Mutating a Helical Minibinder Against a DUF3907 Protein

The target was a DUF3907 domain-containing protein: MSNSMVENQTEQVSAFLEEVIALMTNYVNYHSLPSLLKEAPTGDKNYYEGLLAAVRRLLVFCEEGLDACLILLNSQPFRKTAAEKTLYKIYHQVIAEFFSPKNDQWYENSRSAYTGKNSIVFQRTPPSSMVKVMKELEGKFQTMREELEYYETDYQTKMLHKY

The starting design was a 70-residue minibinder: LRELLQLIVDGRNDPDVRERLRAALREAAGEDGEDLFNVVMRAAETGNRQKAARAARFVLRYIARLQARQ

Predicted starting complex, target first:
């Protein structure tokens, strides 16, 4: 039985999500607000709280996306159309959210966008532990952004408009 | 295949180029060929050469992975 492109992408996404969930879960488990202030005593408390909230928000989206991928991959037959909708959702709620979080705790530098290397700019001075984990995550998110770029727009709606 | 993809990236996507690309993708990727064709054509429709080039690279990468599994 041959795998479709969409099934292969769903497998890649599930593996990616497991990996980044592990990294972010480990980060939030060992880096509480008091821990971050101990690391950087002159740090901005409110900003640090916002950084942790952004990571936790992204983690929820990643976990929801992984659950959806696993349901699809365990379904027989593989439901291609449902998977396409799921990949579209993951692209916007996970991939795009990483590079431009809704609470604006960081953003992507336009000159280095799509490089996967030091493109993340923090709004204020972050703790060094956050810089480290974001560097580890950025390459993984960039690779997946490239694999899933097809889902940036709603393909089904565009096909209908093209007749 | 690489030449046909480059033509699309460069904006030369007349009906002959499109049909030759579709056939080449079907030969290289079998049942996935139509999905890969749509990846390239959706990117080309944006008019953004960088998006079209990224789509072309994705298609080649995907085909290489598919062939390595055989």
């Amino acid at each position: 039985m041959s795998n479709s492109m969409v099934e292969n992408q769903t497998e890649q996404v599930s593996a990616f999500l497991e990996e980044v969930i592990a990294l972010m879960t480990n980060y939030v488990n060992y880096h509480s607000l008091p821990s971050l202030l101990k690391e950087a005593p002159t740090g901005d408390k409110n900003y640090y709280e916002g950084l942790l909230a952004a990571v936790r928000r992204l983690l929820v989206f990643c976990e929801e996306g992984l659950d959806a991928c696993l349901i699809l991959l365990n379904s027989q037959p593989f439901r291609k159309t449902a998977a396409e909708k799921t990949l579209y959702k993951i692209y916007h709620q996970v991939i795009a959210e990483f590079f431009s979080p809704k609470n604006d705790q960081w953003y992507e530098n336009s000159r280095s966008a799509y490089t996967g290397k030091n493109s993340i700019v923090f709004q204020r001075t972050p703790p060094s532990s956050m810089v480290k984990v974001m560097k580890e995550l950025e390459g993984k998110f960039q690779t997946m952004r490239e694999e899933l770029e097809y889902y940036e727009t709603d393909y089904q709606t565009k096909m209908l408009h093209k007749y | 295949l690489r030449e046909l993809l480059q033509l699309i990236v460069d904006g030369r996507n007349d009906p002959d180029v499109r049909e030759r690309l579709r056939a080449a993708l079907r030969e290289a990727a079998g049942e996935d060929g139509e999905d890969l064709f749509n990846v390239v054509m959706r990117a080309a429709e944006t008019g953004n050469r960088q998006k079209a080039a990224r789509a072309a690279r994705f298609v080649l990468r995907y085909i290489a992975r598919l062939q390595a599994r055989q």

The site lay mainly on two helical stretches of the target. One, near the N-terminus, presented Met5 and Asn8. The other carried the acidic Glu146, Glu147, Glu149 and Glu152, along with Tyr150 and Tyr155. Helix 3 of the starting binder rested against the methionine and the tyrosines, while helix 4 directed basic side chains toward the glutamates. All structures and changes in binding described here were computed, and none was checked by experiment.

Each variant was made from the current lead, initially the starting design. Upon the mutation D14T, the complex with the target was predicted to form less readily. Binder Asp14 sat in a loop and had no lasting contact with the target, yet the threonine variant could not be placed reliably. The contacts did not explain this result, and the mutation was dropped.

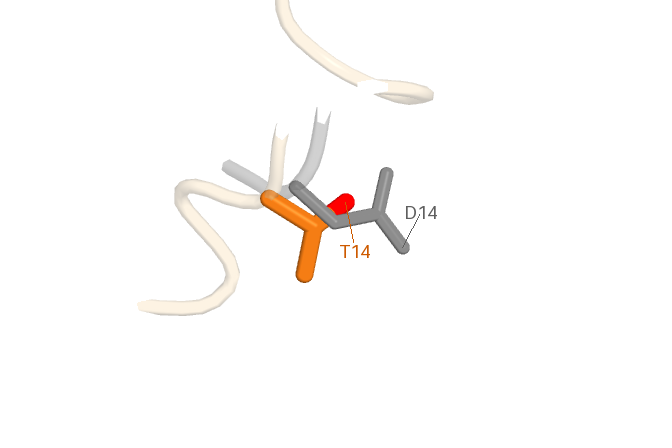
The D14T site, with the old side chain gray and the new one orange; target residues, blue in other close-ups, are too distant to be drawn. Throughout, dashed lines are the polar contacts of just the one model drawn; the discussion ignores those that don't recur across predictions.

According to the model, V39M/R42V likely diminished binding. On binder helix 3, Val39 had touched target Met5 and Tyr150, while Arg42 had lain against target Tyr150 and Tyr155 and hydrogen-bonded to the backbone of Tyr150 and Thr153. No dependable complex emerged for the variant. Methionine may have crowded position 39, or valine may have been too short at 42, but the effects could not be separated. Neither was kept.

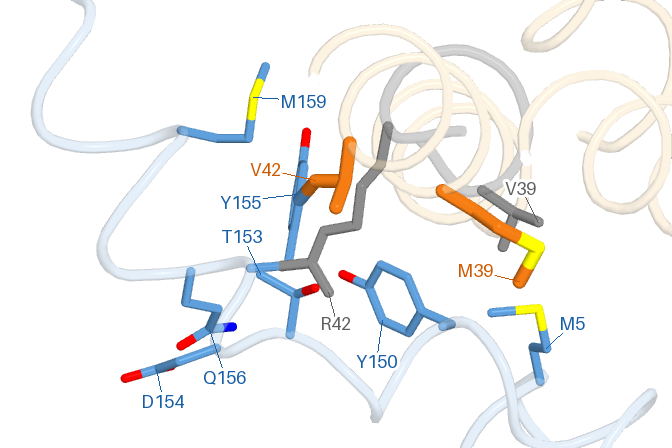
V39M/R42V, shown with target residues including Met5, Tyr150, Thr153 and Tyr155.

The D32E variant's predicted grip on the target was about as tight as before. Asp32, on binder helix 3, had rested on target Ser4 and hydrogen-bonded to the backbone of Met5. The longer glutamate only grazed these residues, and the binder shifted. Binder Asp35 gave up its salt bridge to target Lys80 but reached Met1 and Ser2, so gains may have offset losses. The starting design remained the current lead.

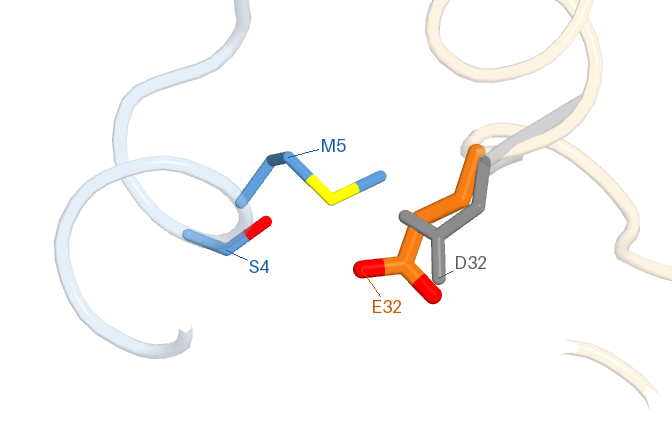
D32E beside target Ser4 and Met5, with the old binder superimposed on the new pose.

With E31K/R54H, the modelled complex formed far less readily. Binder Glu31, in a loop, had merely brushed target Ser2, whereas Arg54, on helix 4, had contacted target Tyr114 and formed a salt bridge with Glu149. The variant found no convincing position on the target. Histidine is shorter than arginine and mostly uncharged, which made loss of the bridge a plausible cause, although the charge reversal at 31 could have contributed. The pair was discarded.

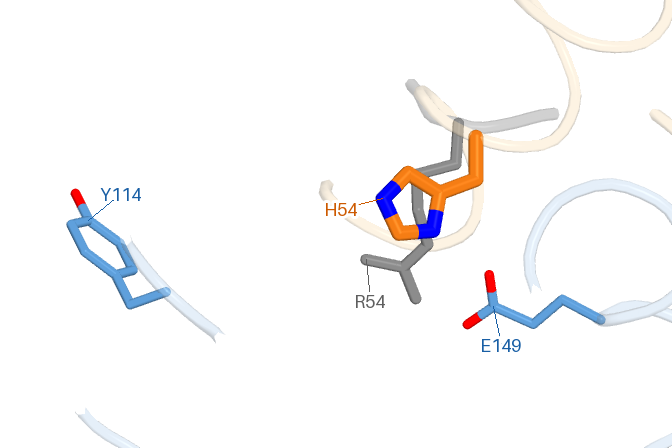
R54H, shown with target Tyr114 and Glu149.

The model indicated that R42L/E45A likely enhanced binding greatly. Both positions lay on binder helix 3. Leu42 could not make the arginine's hydrogen bonds to the target backbone, but it stayed against target Tyr150 and also met Lys158. Ala45 lost the glutamate's salt bridge to target Lys162 and had no consistent partner. Meanwhile helix 4 engaged more fully: binder Lys51 settled against target Glu149, and binder Arg54 and Arg57 reached target Glu146, the latter through a salt bridge.

These gains came with the loss of the bonds from binder Asp32 to target Met5 and from binder Asp35 to target Lys80. Leucine may have suited a surface made of an aromatic ring and a lysine's hydrocarbon stem, letting the binder seat better, but neither mutation was tested alone. R42L/E45A became the current lead.

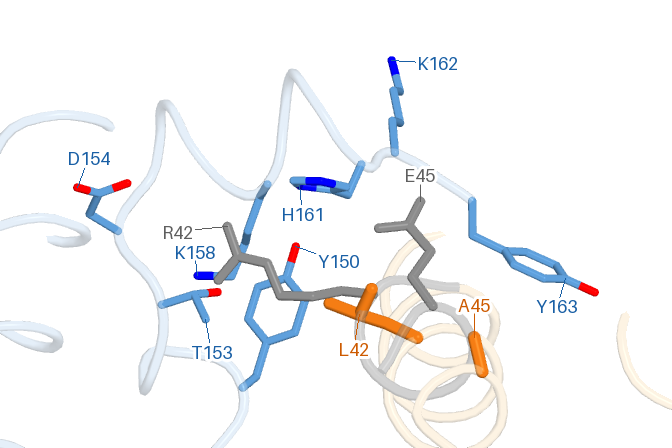
R42L/E45A, shown with target residues including Tyr150, Thr153, Lys158 and Lys162.

The D32K/R57L variant's computed grip was much looser than that of the current lead. Binder Asp32 had been only in glancing contact with target Ser4 and Met5, but Arg57, on helix 4, had supplied the new bridge to target Glu146. Leucine could not pair with that charge, and lysine reversed the charge at 32. With no reliable structure of the complex, either remained a possible cause, and both were set aside.

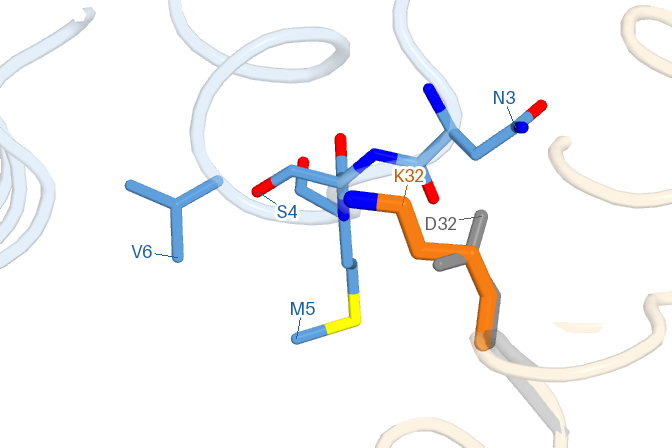
D32K overlaid on the earlier design's pose, near target Asn3, Ser4, Met5 and Val6.

Upon R65V, the complex was expected to form far less readily. Arg65, on binder helix 4, had spanned both stretches of the site, hydrogen-bonding to target Asn8, lying along Gln12 and pairing with Glu147. Valine held none of these contacts, and farther along the helix binder Arg54 and Arg57 let go of target Glu146. The arginine's reach and charge therefore seemed to help position the whole helix. It was retained.

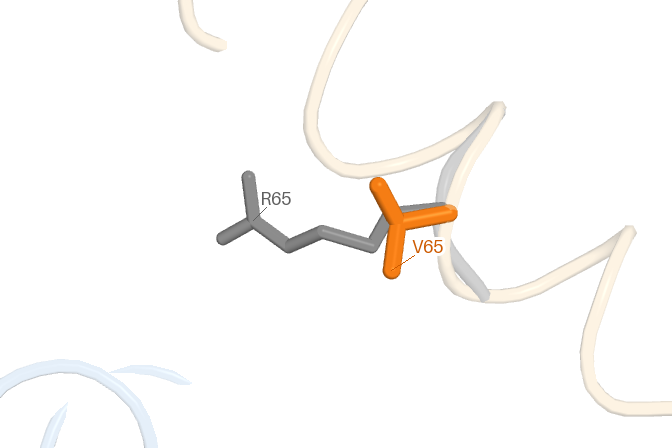
R65V, with the old binder superimposed on the new pose and no target residue near enough to be drawn.

By the model's account, R54I likely weakened binding severely. Binder Arg54 had lain against target Tyr114 and Glu146 while bridging to Glu149. Isoleucine still touched Tyr114 and Glu149 but offered no charge, and binder Lys51 and Phe58 lost their packing against target Glu149 and Gln9, respectively. Nonpolar contact alone was apparently a poor substitute on this acidic surface, and the current lead stood.

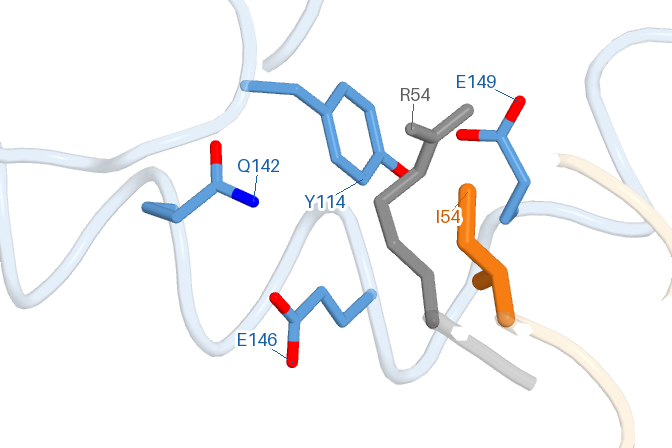
R54I, shown with target Tyr114, Gln142, Glu146 and Glu149.

The M41V/R61Y variant's hold on the target was predicted to be far looser. Met41, on binder helix 3, had touched target Tyr163. Arg61, on helix 4, had formed salt bridges with target Glu146 and Glu147 and a hydrogen bond to the backbone of Thr143. The variant's placement was uncertain. Removing a positive charge from beside the glutamates was a likely cost, though the shorter side chain at 41 may also have mattered. Neither mutation was carried forward.

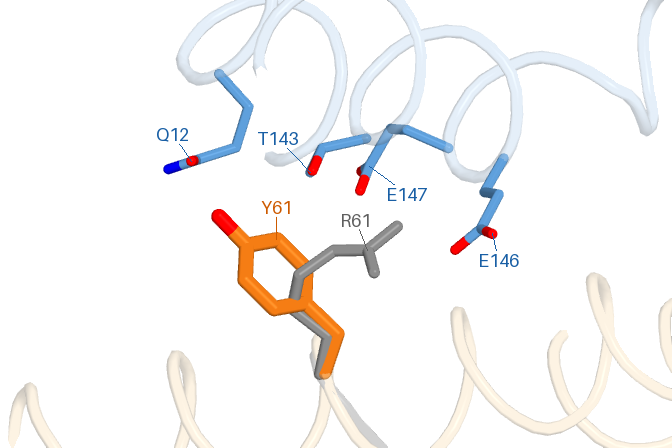
R61Y overlaid on the earlier design's pose, with target Gln12, Thr143, Glu146 and Glu147.

Upon A43M, the predicted complex formed more readily. Ala43, on binder helix 3, had made no persistent contact, whereas methionine reached target Glu149 and Tyr150. Its long, flexible side chain probably filled space that alanine had left open beside the tyrosine ring. Binder Asn38 and Leu42 also gained contacts with target Met159 and Tyr155, respectively. The predicted gain came even though binder Arg54 left target Tyr114 and approached the like charge of Arg145. The current lead now carried R42L/A43M/E45A.

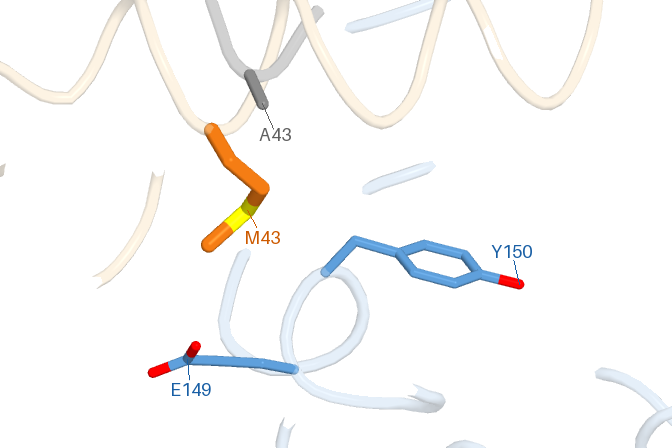
A43M, shown with target Glu149 and Tyr150.

The model suggested that D32H/R61N likely reduced binding sharply. In the current lead, binder Asp32 hydrogen-bonded to target Ser4 and the backbone of Met5, and binder Arg61 touched target Thr143 and paired with Glu146. In the variant, His32 bonded to the backbone of target Asn3 and leaned on Ser4, while the short, neutral Asn61 found no regular partner. The binder shifted, perhaps because it had lost a tether to the acidic patch, though His32 could also have moved it. The variant was not adopted.

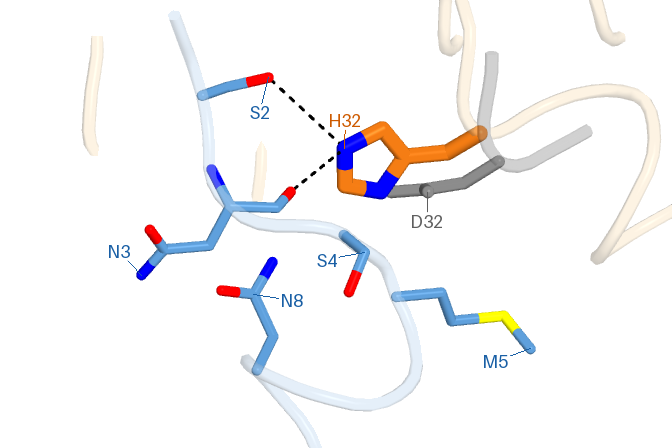
D32H, shown with target Ser2, Asn3, Ser4, Met5 and Asn8.

The L42Y/R65E variant's modelled grip was much weaker than before. Binder Leu42 had nestled among target Tyr155, Lys158 and Met159, of which the bulkier tyrosine kept only Lys158. Binder Glu65 lost the arginine's contacts with target Asn8, Gln12 and Glu147, and would be expected to repel that glutamate. Since replacing Arg65 alone had already been costly, this result said little about tyrosine at 42. The current lead was unchanged.

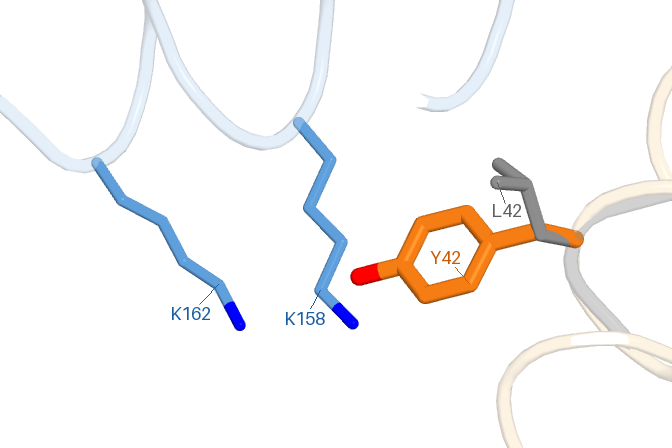
L42Y near target Lys158 and Lys162, with the old binder superimposed on the new pose.

With R61F, the complex was computed to form far less readily. Phenylalanine removed the charge with which binder Arg61, lying against target Thr143, had paired with Glu146, and no trustworthy arrangement of the complex was found. This single mutation showed that a change at 61 sufficed for a large predicted loss. Together with the tyrosine and asparagine variants, it suggested a need for a long, positive side chain, and Arg61 stayed.

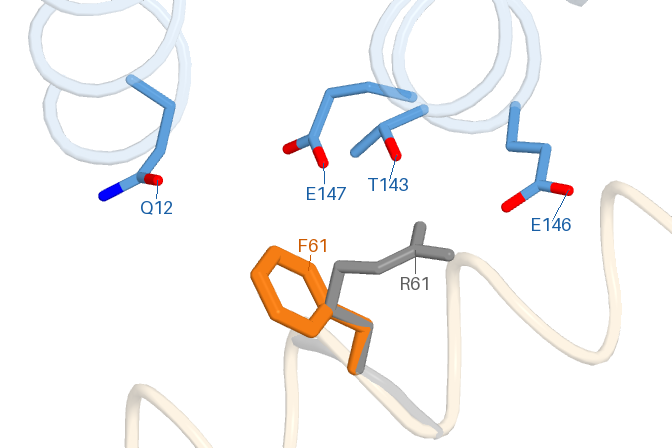
R61F overlaid on the earlier design's pose, with target Gln12, Thr143, Glu146 and Glu147.

According to the model, F58K likely diminished binding greatly. Phe58, on binder helix 4, had lain across target Glu146 and Glu147. Lysine looked complementary, and it did form a salt bridge with target Glu149 and a hydrogen bond to the backbone of Glu146. However, the binder moved, and its Arg57 lost the bridge to target Glu146. The ring may have acted as a broad spacer that kept the surrounding arginines aligned with their partners. Phe58 was kept.

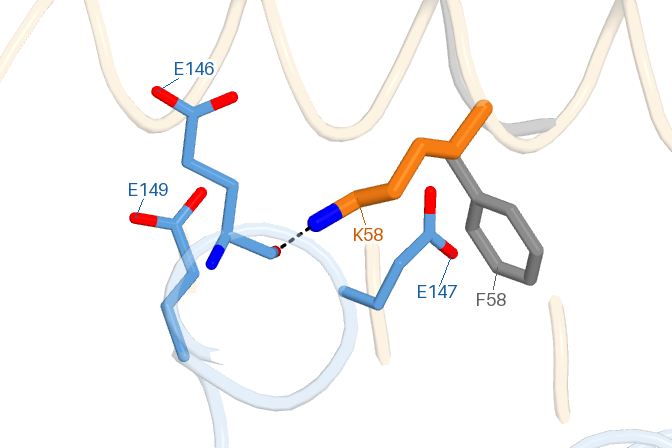
F58K beside target Glu146, Glu147 and Glu149, with the old binder superimposed on the new pose.

The K51N/R65W variant's expected grip was far looser than that of the current lead. Lys51, early in binder helix 4, had rested on target Glu149 and paired with Glu152, while binder Arg65 had engaged target Asn8, Gln12 and Glu147. Neither asparagine nor tryptophan could supply a salt bridge, which may be why the model could not settle on a binding mode. The share due to position 51 was unknown, and both mutations were dropped.

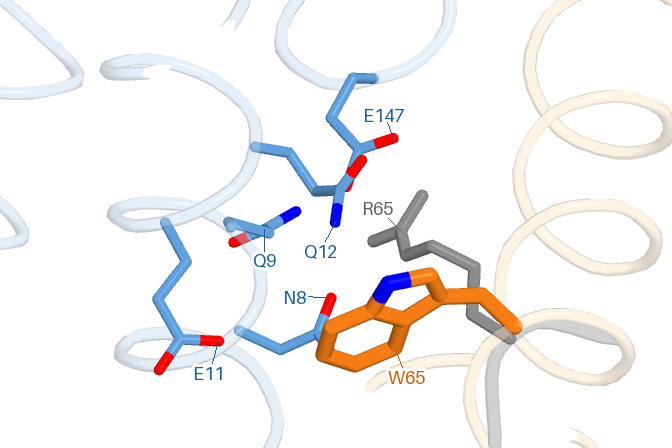
R65W overlaid on the earlier design's pose, with target Asn8, Gln9, Glu11, Gln12 and Glu147.

Upon V39A/Y62N, the complex was predicted to form much less readily. On binder helix 3, Ala39 kept the valine's contact with target Tyr150 but lost Tyr155. On helix 4, Asn62 kept the tyrosine's contact with target Met5 but lost Asn8. The binder shifted, and its Lys51 and Arg54 lost packing against the target's glutamates. The smaller side chains probably left the interface underfilled, although their separate effects were unresolved. Neither was retained.

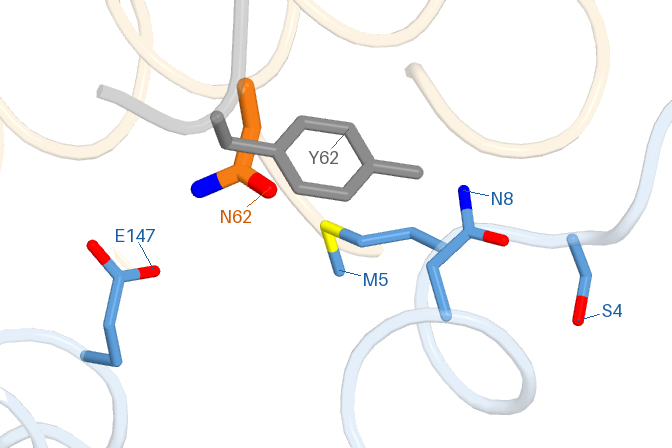
Y62N, shown with target Ser4, Met5, Asn8 and Glu147.

The best design overall was R42L/A43M/E45A, which had a confidently modelled interface and was predicted to bind far better than the start: LRELLQLIVDGRNDPDVRERLRAALREAAGEDGEDLFNVVMLMAATGNRQKAARAARFVLRYIARLQARQ

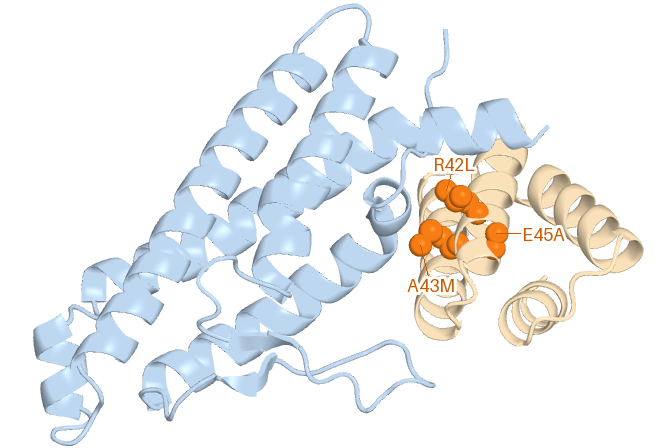
The final complex, with the target pale blue, the binder pale orange and the side chains changed by R42L/A43M/E45A as orange spheres.

The predictions favored a binder with distinct chemistry on its two contact helices. On helix 3, they favored nonpolar side chains: Met43 against target Glu149 and Tyr150, with Val39 and Leu42 covering the neighboring surface of target Tyr150, Tyr155, Lys158 and Met159. Only the methionine's benefit was isolated, as Leu42 arrived together with Ala45. On helix 4, they favored long, positive side chains, most clearly Arg54, Arg61 and Arg65 opposite target Glu149, Glu146 and Glu147. Binder Lys51 and Arg57 extended this charged face, Phe58 provided an aromatic surface within it, and Asp32 and Tyr62 held the region around target Met5.

The changes to avoid, by these predictions, were replacing the interface arginines of helix 4 with neutral or acidic residues, exchanging Phe58 for lysine, and shrinking positions 39 and 62 together. A new salt bridge was no assurance of progress, since the one from binder Asp35 to target Lys80 reappeared in several much poorer variants. The favored designs improved nonpolar packing on helix 3 while keeping helix 4 aligned with the target's glutamates.